# Reading a nanobody interface on the toxin HicA

The target is HicA, the toxin half of a bacterial toxin–antitoxin pair, and the binder is a nanobody, a single antibody domain that grips with three loops, CDR1 to CDR3. Both chains are numbered sequentially from their first residue.

Target, HicA: MSQQFPSLTTQKLVRFFLRQGFYEDRQSGSHLTLKHSDGRCVTVPIHTGKDIGKGLLSKIIKGAGYSVEEFNQLR

Binder, starting design: QVQLVESGGGLVQAGGSLRLSCAVSGRTSSIKAVGWFRQAPGKEREFVATISRLLGVTLYADSVKGRFTISRDTAKNMVFLQMNSLKIEDTALYYCAVIDRSGRGSPLAEEAYSYWGQGTQVTVSS

Modelled complex:
């Protein structure tokens, strides 16, 4: 059973996390930190209008505790 | 300290359109997001839409998705809510609100918003 991460812009990835209950915490240079009340924290690169590389996207999403299947269902 | 002034409310027939405006002033550099909420008589205040300052990311309540559009003019510190295909159920007092940099919590939750306008009435008839 094989699934792949889609292509996403930074804006769409941030929108996903906001829908999941994360909030914007701070910006540091070219990165935005998002936090969740359950203690999770993610950092997303801010490259407006560019797709996030699938390897980096996978790291960010899996680091936040989502499987590929969950991410694709919830986005 | 941030001040918010809503405008653009009024009476409109079902199926019609209105555009609400929110003028934001004061410490605008500390703002993380601007949102719209509404409260119908006898109901709890509910989320309508929000726009993040940094990336312009928008989120909408399911009940308004496809009909309402939140947008901004960053040069004028204005946020707008374009409301199309209005229904009688959209009748409410509409508030704009701001999350400042001290805010911690989902932009969908009214508790994350620290500053609120006084509201503008939208009434949708027959």
């Amino acid at each position: 059973m094989s699934q792949q991460f889609p292509s996403l812009t930074t804006q769409k990835l941030v929108r996903f996390f906001l829908r999941q209950g994360f909030y914007e915490d701070r910006q540091s240079g070219s990165h935005l930190t998002l936090k969740h009340s359950d203690g999770r924290c993610v950092t997303v690169p801010i490259h407006t209008g560019k797709d996030i590389g699938k390897g980096l996207l996978s790291k960010i999403i899996k680091g936040a505790g989502y499987s590929v299947e969950e991410f694709n269902q919830l986005r | 300290q941030v001040q918010l002034v809503e405008s653009g409310g009024g009476l409109v027939q079902a199926g019609g359109s209105l555009r609400l405006s929110c003028a934001v002033s004061g410490r605008t550099s500390s703002i993380k997001a601007v949102g719209w909420f509404r409260q119908a008589p006898g109901k709890e205040r509910e989320f309508v839409a929000t726009i993040s300052r940094l990336l312009g990311v928008t989120l909408y309540a399911d009940s308004v998705k496809g009909r309402f559009t939140i947008s901004r003019d960053t040069a004028k510190n204005m946020v707008f809510l374009q409301m199309n295909s209005l229904k009688i159920e959209d009748t409410a007092l509409y508030y704009c609100a701001v999350i400042d940099r001290s805010g911690r919590g989902s932009p969908l939750a009214e508790e994350a918003y620290s500053y609120w306008g006084q509201g503008t009435q939208v009434t949708v008839s027959s």

## The site on HicA

The site combines a helical face (T10, Q11, V14, R15, L18, R19), neighboring strand residues (Y23, E24, Q27, L32) and loop residues G21, F22 and I46. It offers a greasy surface, V14, L18, L32 and I46, bordered by charged and polar groups.

In the starting design, CDR2 covers much of this surface: L54 lies against Q27, L32 and I46, L55 against V14 and I46, V57 against Q11, V14, R15 and L18, and L59 against R15, L18 and R19. From CDR1, the K32 side chain hydrogen-bonds to the backbone of E24. In CDR3, R104 stacks against Y23, S106 meets G21 and P107 meets L18. Two binder charges sit near like charges on the target: K65 near R19, and R104 near K35.

The structures and the effects described below are all computed by a structure prediction model; none has been tested by experiment. Each mutant is compared with the parent, the best design so far.

## CDR2 at position 52

The first mutant carries S52T, at the edge of CDR2 near target E24. It is predicted to improve binding, and becomes the parent. S52 only grazes E24; T52 grazes both E24 and L18. Threonine's extra methyl group may suit the greasy side of L18, though the contact is slight. Away from the mutation, the S106 side chain gains a hydrogen bond to the backbone of L18.

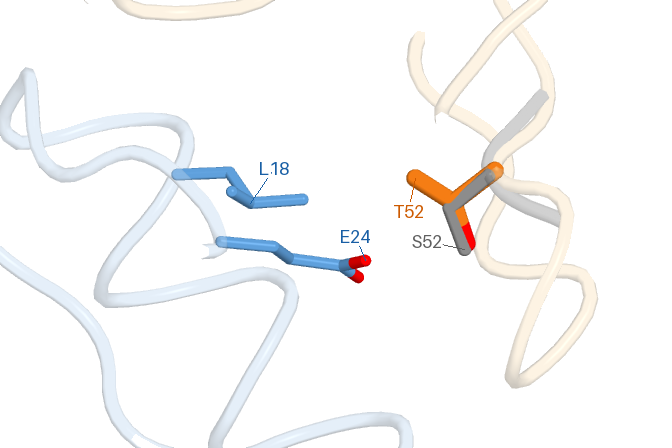
S52T in CDR2, with the old side chain in gray, the new one in orange and target residues L18 and E24 in blue. Throughout, dashed lines are the polar contacts of just the one model drawn; the discussion ignores those that don't recur across predictions.

## CDR3 from position 104 to 108

The next mutant joins S106N + L108I, both in CDR3. By the model, it is much less likely to bind, so the parent stays. N106 still rests on G21 but loses the side-chain hydrogen bond that S106 makes to the backbone of L18. L108 lies against R19, whereas I108 has no steady contact with the target. Lost contact at either position may contribute, but the pair cannot be separated.

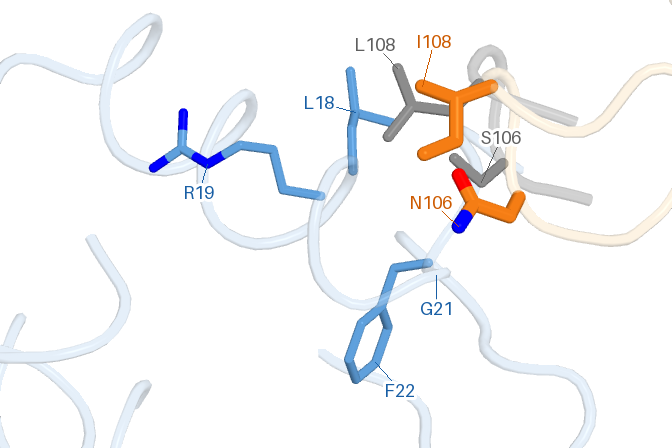
S106N + L108I in CDR3, with target residues L18, R19, G21 and F22.

Position 106 changes again in R104K + S106P. This mutant is more likely to bind than the parent, by the model, and replaces it. K104 keeps R104's contact with Y23 but not its hydrogen bond, and P106 stays against G21 without the bond to L18. Elsewhere, L54 settles against I46. The gain comes despite two lost hydrogen bonds, so the missing bond at 106 cannot by itself account for the previous mutant's result. The contacts leave the improvement largely unexplained.

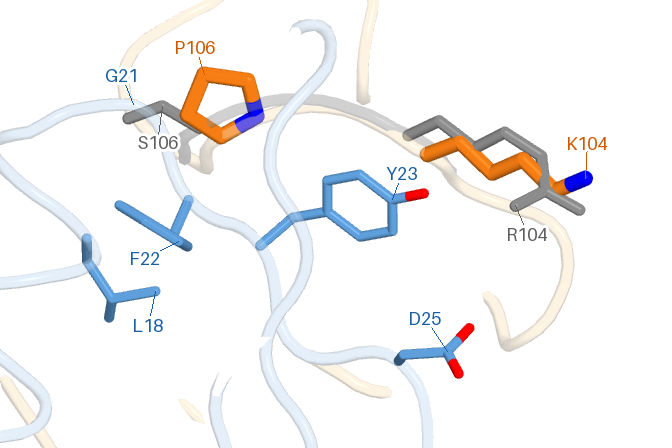
R104K + S106P in CDR3, with target residues L18, G21, F22, Y23 and D25.

## The middle of CDR2

Four mutations come together here: L54T + G56Q + V57N in CDR2, and P107L in CDR3. The mutant is predicted to impair binding, and the parent is kept. T54 hydrogen-bonds to Q27 but gives up L54's contacts with L32 and I46. N57 bonds through its side chain to the backbone of Q11, yet no longer reaches V14. Q56 grazes Q11 as G56 does, and L107 still covers L18. Nearby, L55 gains contact with Q11 while T58 loses its backbone hydrogen bond to R15. Polar side chains replacing greasy ones beside L32, I46 and V14 are a plausible cause, but no single mutation can be blamed.

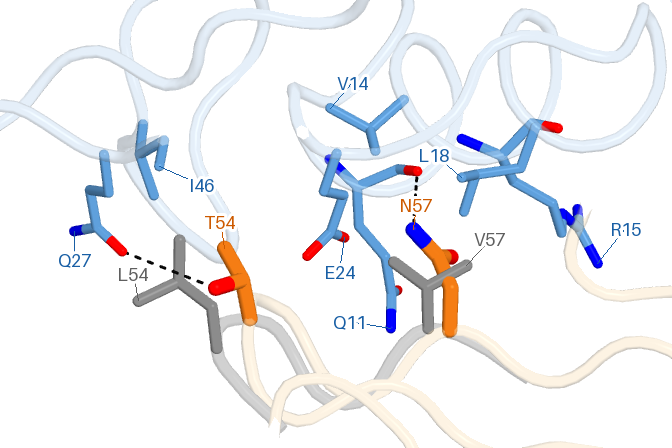
L54T and V57N in CDR2, with target residues Q11, V14, R15, L18, E24, Q27 and I46.

The next mutant pairs T58E, at the end of CDR2, with A109V in CDR3. It is predicted to bind about as well as the parent, which is not replaced. T58's backbone hydrogen bond to R15 disappears, and E58 merely grazes that residue. Position 109 has no steady target contact before or after. The lost bond appears to matter little, at least in this pair.

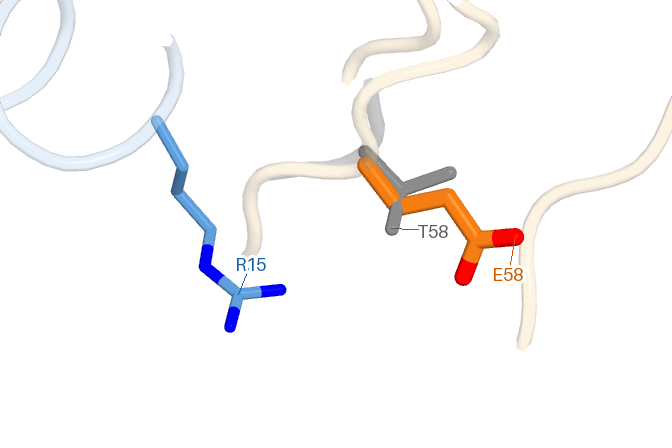
T58E in CDR2, with target residue R15.

L55Q stands alone, at a position where the parent's leucine sits against V14 and I46 and its backbone bonds to Q11. The mutant is less likely to bind, by the model, and is not carried forward. Q55 gains hydrogen bonds, from its side chain to Q27 and from its backbone to E24, keeps the one to Q11, and lies against L32 and I46. It loses V14. Around it, T52 and the backbone of L54 now bond to E24, while K32 loses its bond there and L54 leaves I46. The likely cost is a polar side chain in greasy surroundings, which the extra bonds do not repay.

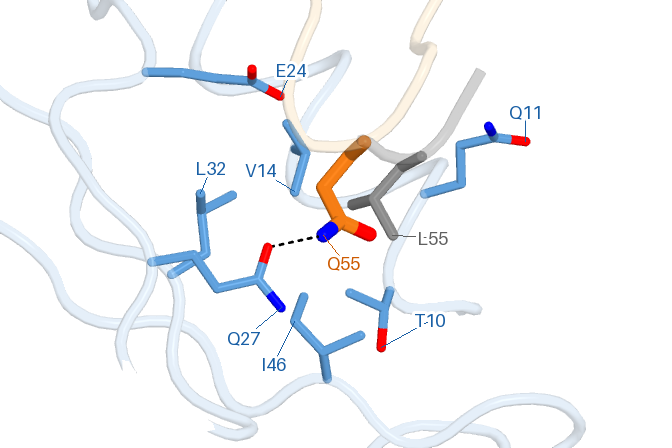
L55Q in CDR2, with target residues T10, Q11, V14, E24, Q27, L32 and I46.

## CDR3 and the far end of CDR2

P106L returns to CDR3, alone. It is predicted to impair binding strongly, and the parent stands. Where P106 rests on G21, L106 meets Q20 instead. The disturbance spreads: L54 loses Q27 and I46, and L55 loses V14, although K32 gains contact with Y23 and T52 gains contact with L18 and a bond to E24. Leucine's larger side chain may be accommodated only at the expense of the CDR2 contacts.

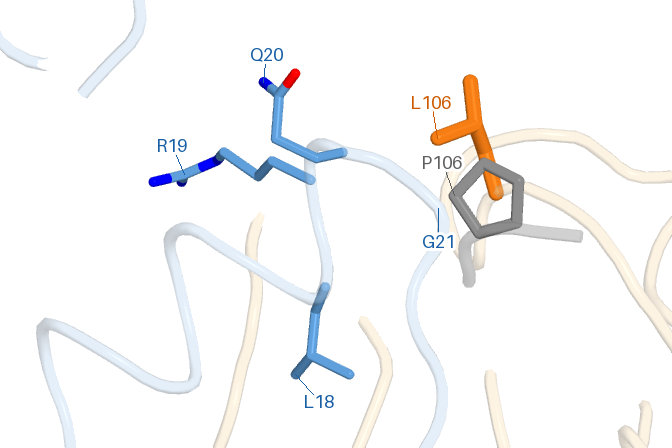
P106L in CDR3, with the old binder laid onto the new pose and target residues L18, R19, Q20 and G21.

T58M tests position 58 by itself. The model sees essentially no change in binding, and the parent remains. As with T58E, the backbone bond to R15 goes and the new side chain only skims R15. A nonpolar side chain and a charged one thus give similar results, suggesting a tolerant position.

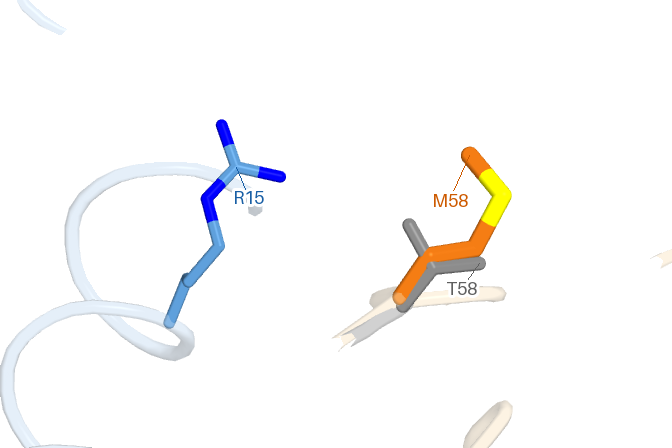
T58M in CDR2, with target residue R15.

K104F + P106I alters two CDR3 contacts at once. This mutant is less likely to bind than the parent, by the model, and is dropped. F104 leaves Y23 for S37, and I106 leaves G21 for R19. K32 gains contact with Y23 but loses its bond to E24's backbone; T52 gains L18 and a bond to E24; L54 loses Q27 and I46. An aromatic residue at 104 could in principle stack on Y23, but the predicted pose does not place it there. The two mutations cannot be told apart.

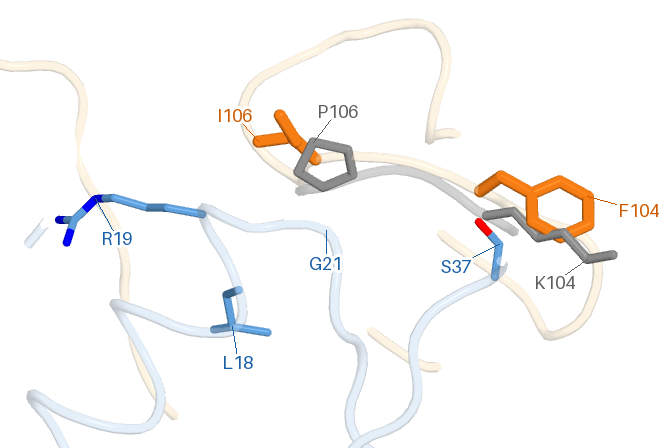
K104F + P106I in CDR3, with the old binder laid onto the new pose and target residues L18, R19, G21 and S37.

L59E + K104M joins the far end of CDR2 to CDR3. The predicted effect is a large loss of binding, and the parent is unchanged. E59 forms a salt bridge with R19 and still touches R15, but gives up L18. M104 keeps the contact with Y23. Elsewhere L54 shifts from I46 toward E24, where its backbone and T52 both form bonds, while L55 loses V14 and V57 loses Q11. The new charge pair may not repay the lost greasy contact, though K104M could share the blame.

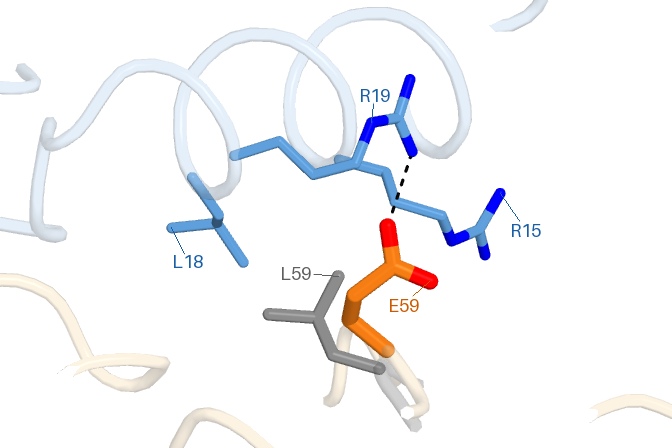
L59E in CDR2, with target residues R15, L18 and R19.

G56Q + P106I again touches both loops. It is much less likely to bind, by the model, and the parent holds. Q56 loses even the faint contact G56 has with Q11, I106 stays on G21, and L54 loses I46. These modest changes do not explain so large a drop, nor show which mutation matters more.

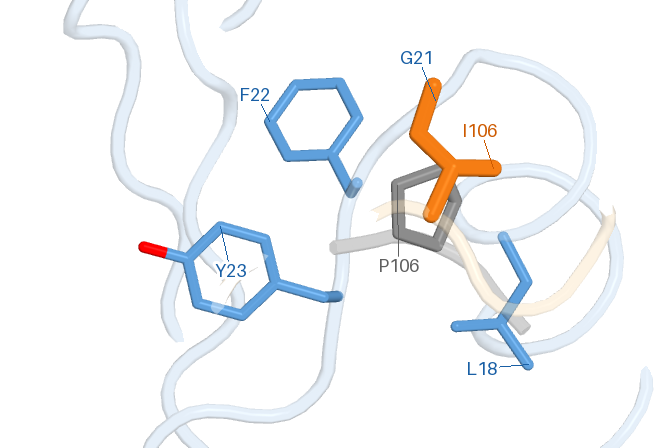
P106I in CDR3, with target residues L18, G21, F22 and Y23.

## CDR2 between E24 and I46

T52H revisits the first position, alone. It is predicted to impair binding strongly, leaving the parent in place. H52 hydrogen-bonds to E24 and lies against it, and K32 also moves onto E24. In exchange, L54 loses all its contacts with Q27, L32 and I46. Histidine's bulk may displace the neighboring leucine, a cost its new bond does not cover.

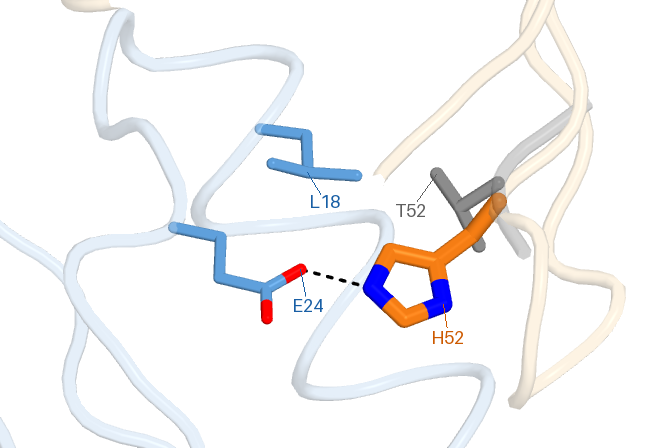
T52H in CDR2, with target residues L18 and E24.

The next mutant combines L54F + L55I + G56P in CDR2 with G103M in CDR3. Binding is predicted to be impaired, and the parent is retained. F54 spreads over E24, R26, Q27 and L32 but misses I46. I55 touches Q11, L32 and I46, losing V14 and the backbone bond to Q11. P56 and M103 make the same faint contacts as the glycines they replace. Greasy character alone may not be enough if the side chain's shape is wrong, but the four mutations are not separated.

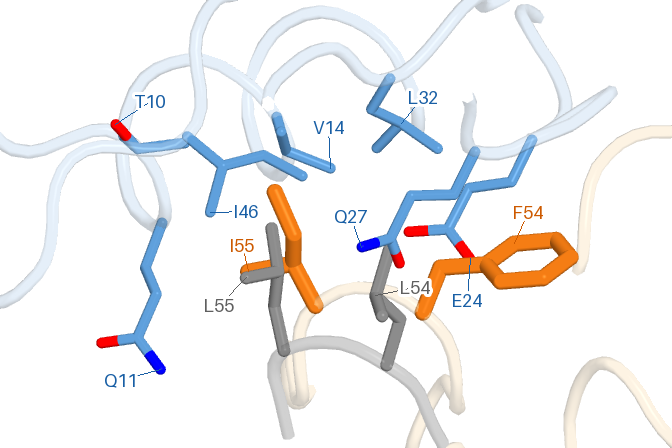
L54F + L55I in CDR2, with target residues T10, Q11, V14, E24, Q27, L32 and I46.

## The rim around Y23 and R19

T58E reappears, now with three CDR3 mutations: D100L + G103S + G105L. This mutant is predicted to improve binding and becomes the parent. The mutated positions themselves show little: E58 grazes R15 without T58's backbone bond, L100 has no steady contact, and S103 and L105 only brush Y23. The visible gains involve unmutated framework residues, a backbone hydrogen bond from Y60 to R19 and a salt bridge from D62 to R19, while L54 loses I46. How the mutations bring this about is not clear from the contacts, and credit stays with the set.

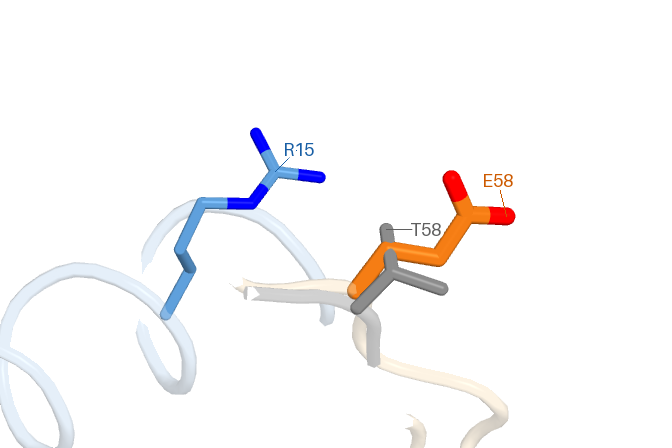
T58E in CDR2, with target residue R15.

L105M changes one of those CDR3 positions by itself. The model predicts no real difference, so the parent is kept. Both side chains brush Y23, and both are nonpolar and of similar size, which fits the result.

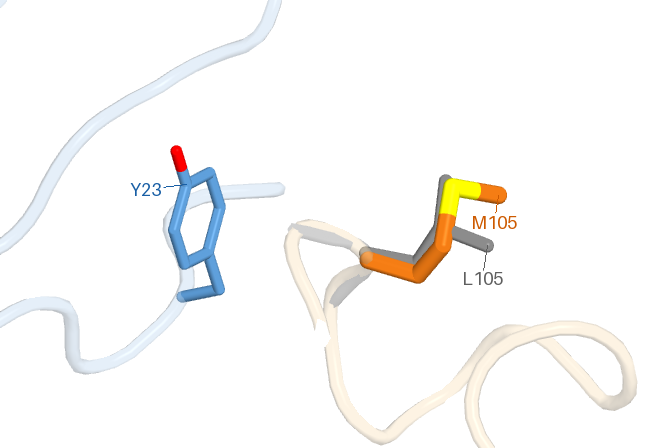
L105M in CDR3, with target residue Y23.

## CDR2 and position 103 together

L54N + L55F + G56L in CDR2 come with S103K in CDR3. The mutant is less likely to bind than the parent, by the model, and is set aside. N54 trades L54's contacts with Q27 and L32 for hydrogen bonds to E24 and Q27. F55 keeps the backbone bond to Q11 and reaches T10, Q11, L32 and I46, but not V14. L56 adds a backbone bond to Q11, and K103 brushes Y23 and E24. The polar swap at 54 and the larger ring at 55 are both possible causes, not separable here.

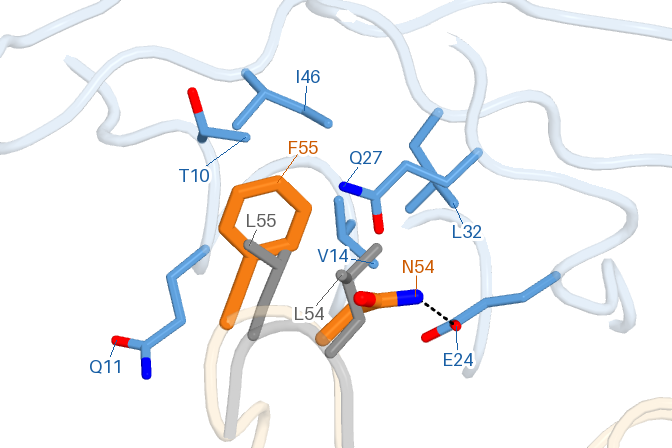
L54N + L55F in CDR2, with target residues T10, Q11, V14, E24, Q27, L32 and I46.

The parent at this point is the best design overall, the one carrying S52T, T58E, D100L, G103S, R104K, G105L and S106P. It is predicted to bind far better than the starting design.

Final design: QVQLVESGGGLVQAGGSLRLSCAVSGRTSSIKAVGWFRQAPGKEREFVATITRLLGVELYADSVKGRFTISRDTAKNMVFLQMNSLKIEDTALYYCAVILRSSKLPPLAEEAYSYWGQGTQVTVSS

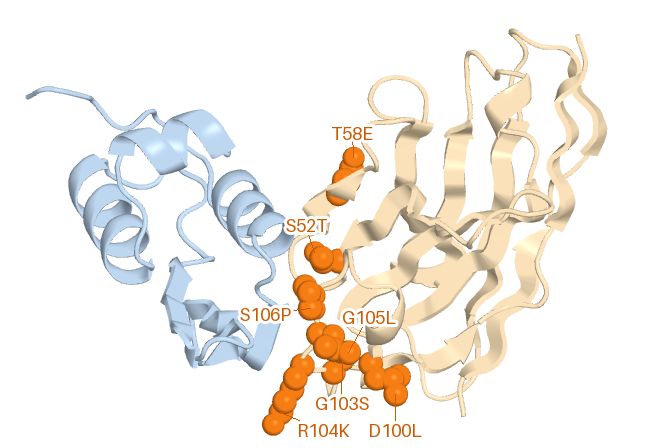
The whole final complex, with the target in pale blue, the binder in pale orange and the side chains that differ from the start shown as orange spheres.

## What HicA wants from a binder

The predictions favor a greasy CDR2 center. Leucine at 55, against V14 and I46, is best supported, since L55Q alone impairs predicted binding; isoleucine and phenylalanine there appear only in losing combinations. The same doubt covers L54, where threonine, phenylalanine and asparagine all lose in company, and V57 and L59, each changed once. Keeping these nonpolar contacts with the helix and with L32 is the cautious choice, and a new hydrogen bond or salt bridge should not be assumed to replace them.

Position 52 favors a small side chain: threonine improves on serine, while histidine costs much. At 106, beside G21, proline belongs to an improving pair, and leucine alone is strongly unfavorable. Lysine at 104 keeps contact with Y23, and K32 holds the backbone of E24; neither has been isolated. Glycine at 56 is unproven but prudent, since glutamine, proline and leucine there occur only in losing sets.

Position 58 tolerates change, and 105 accepts leucine or methionine equally. At the rim, acidic D62 suits basic R19. What to avoid, above all, is bulk at 52 or 106 that costs L54 its place on the target.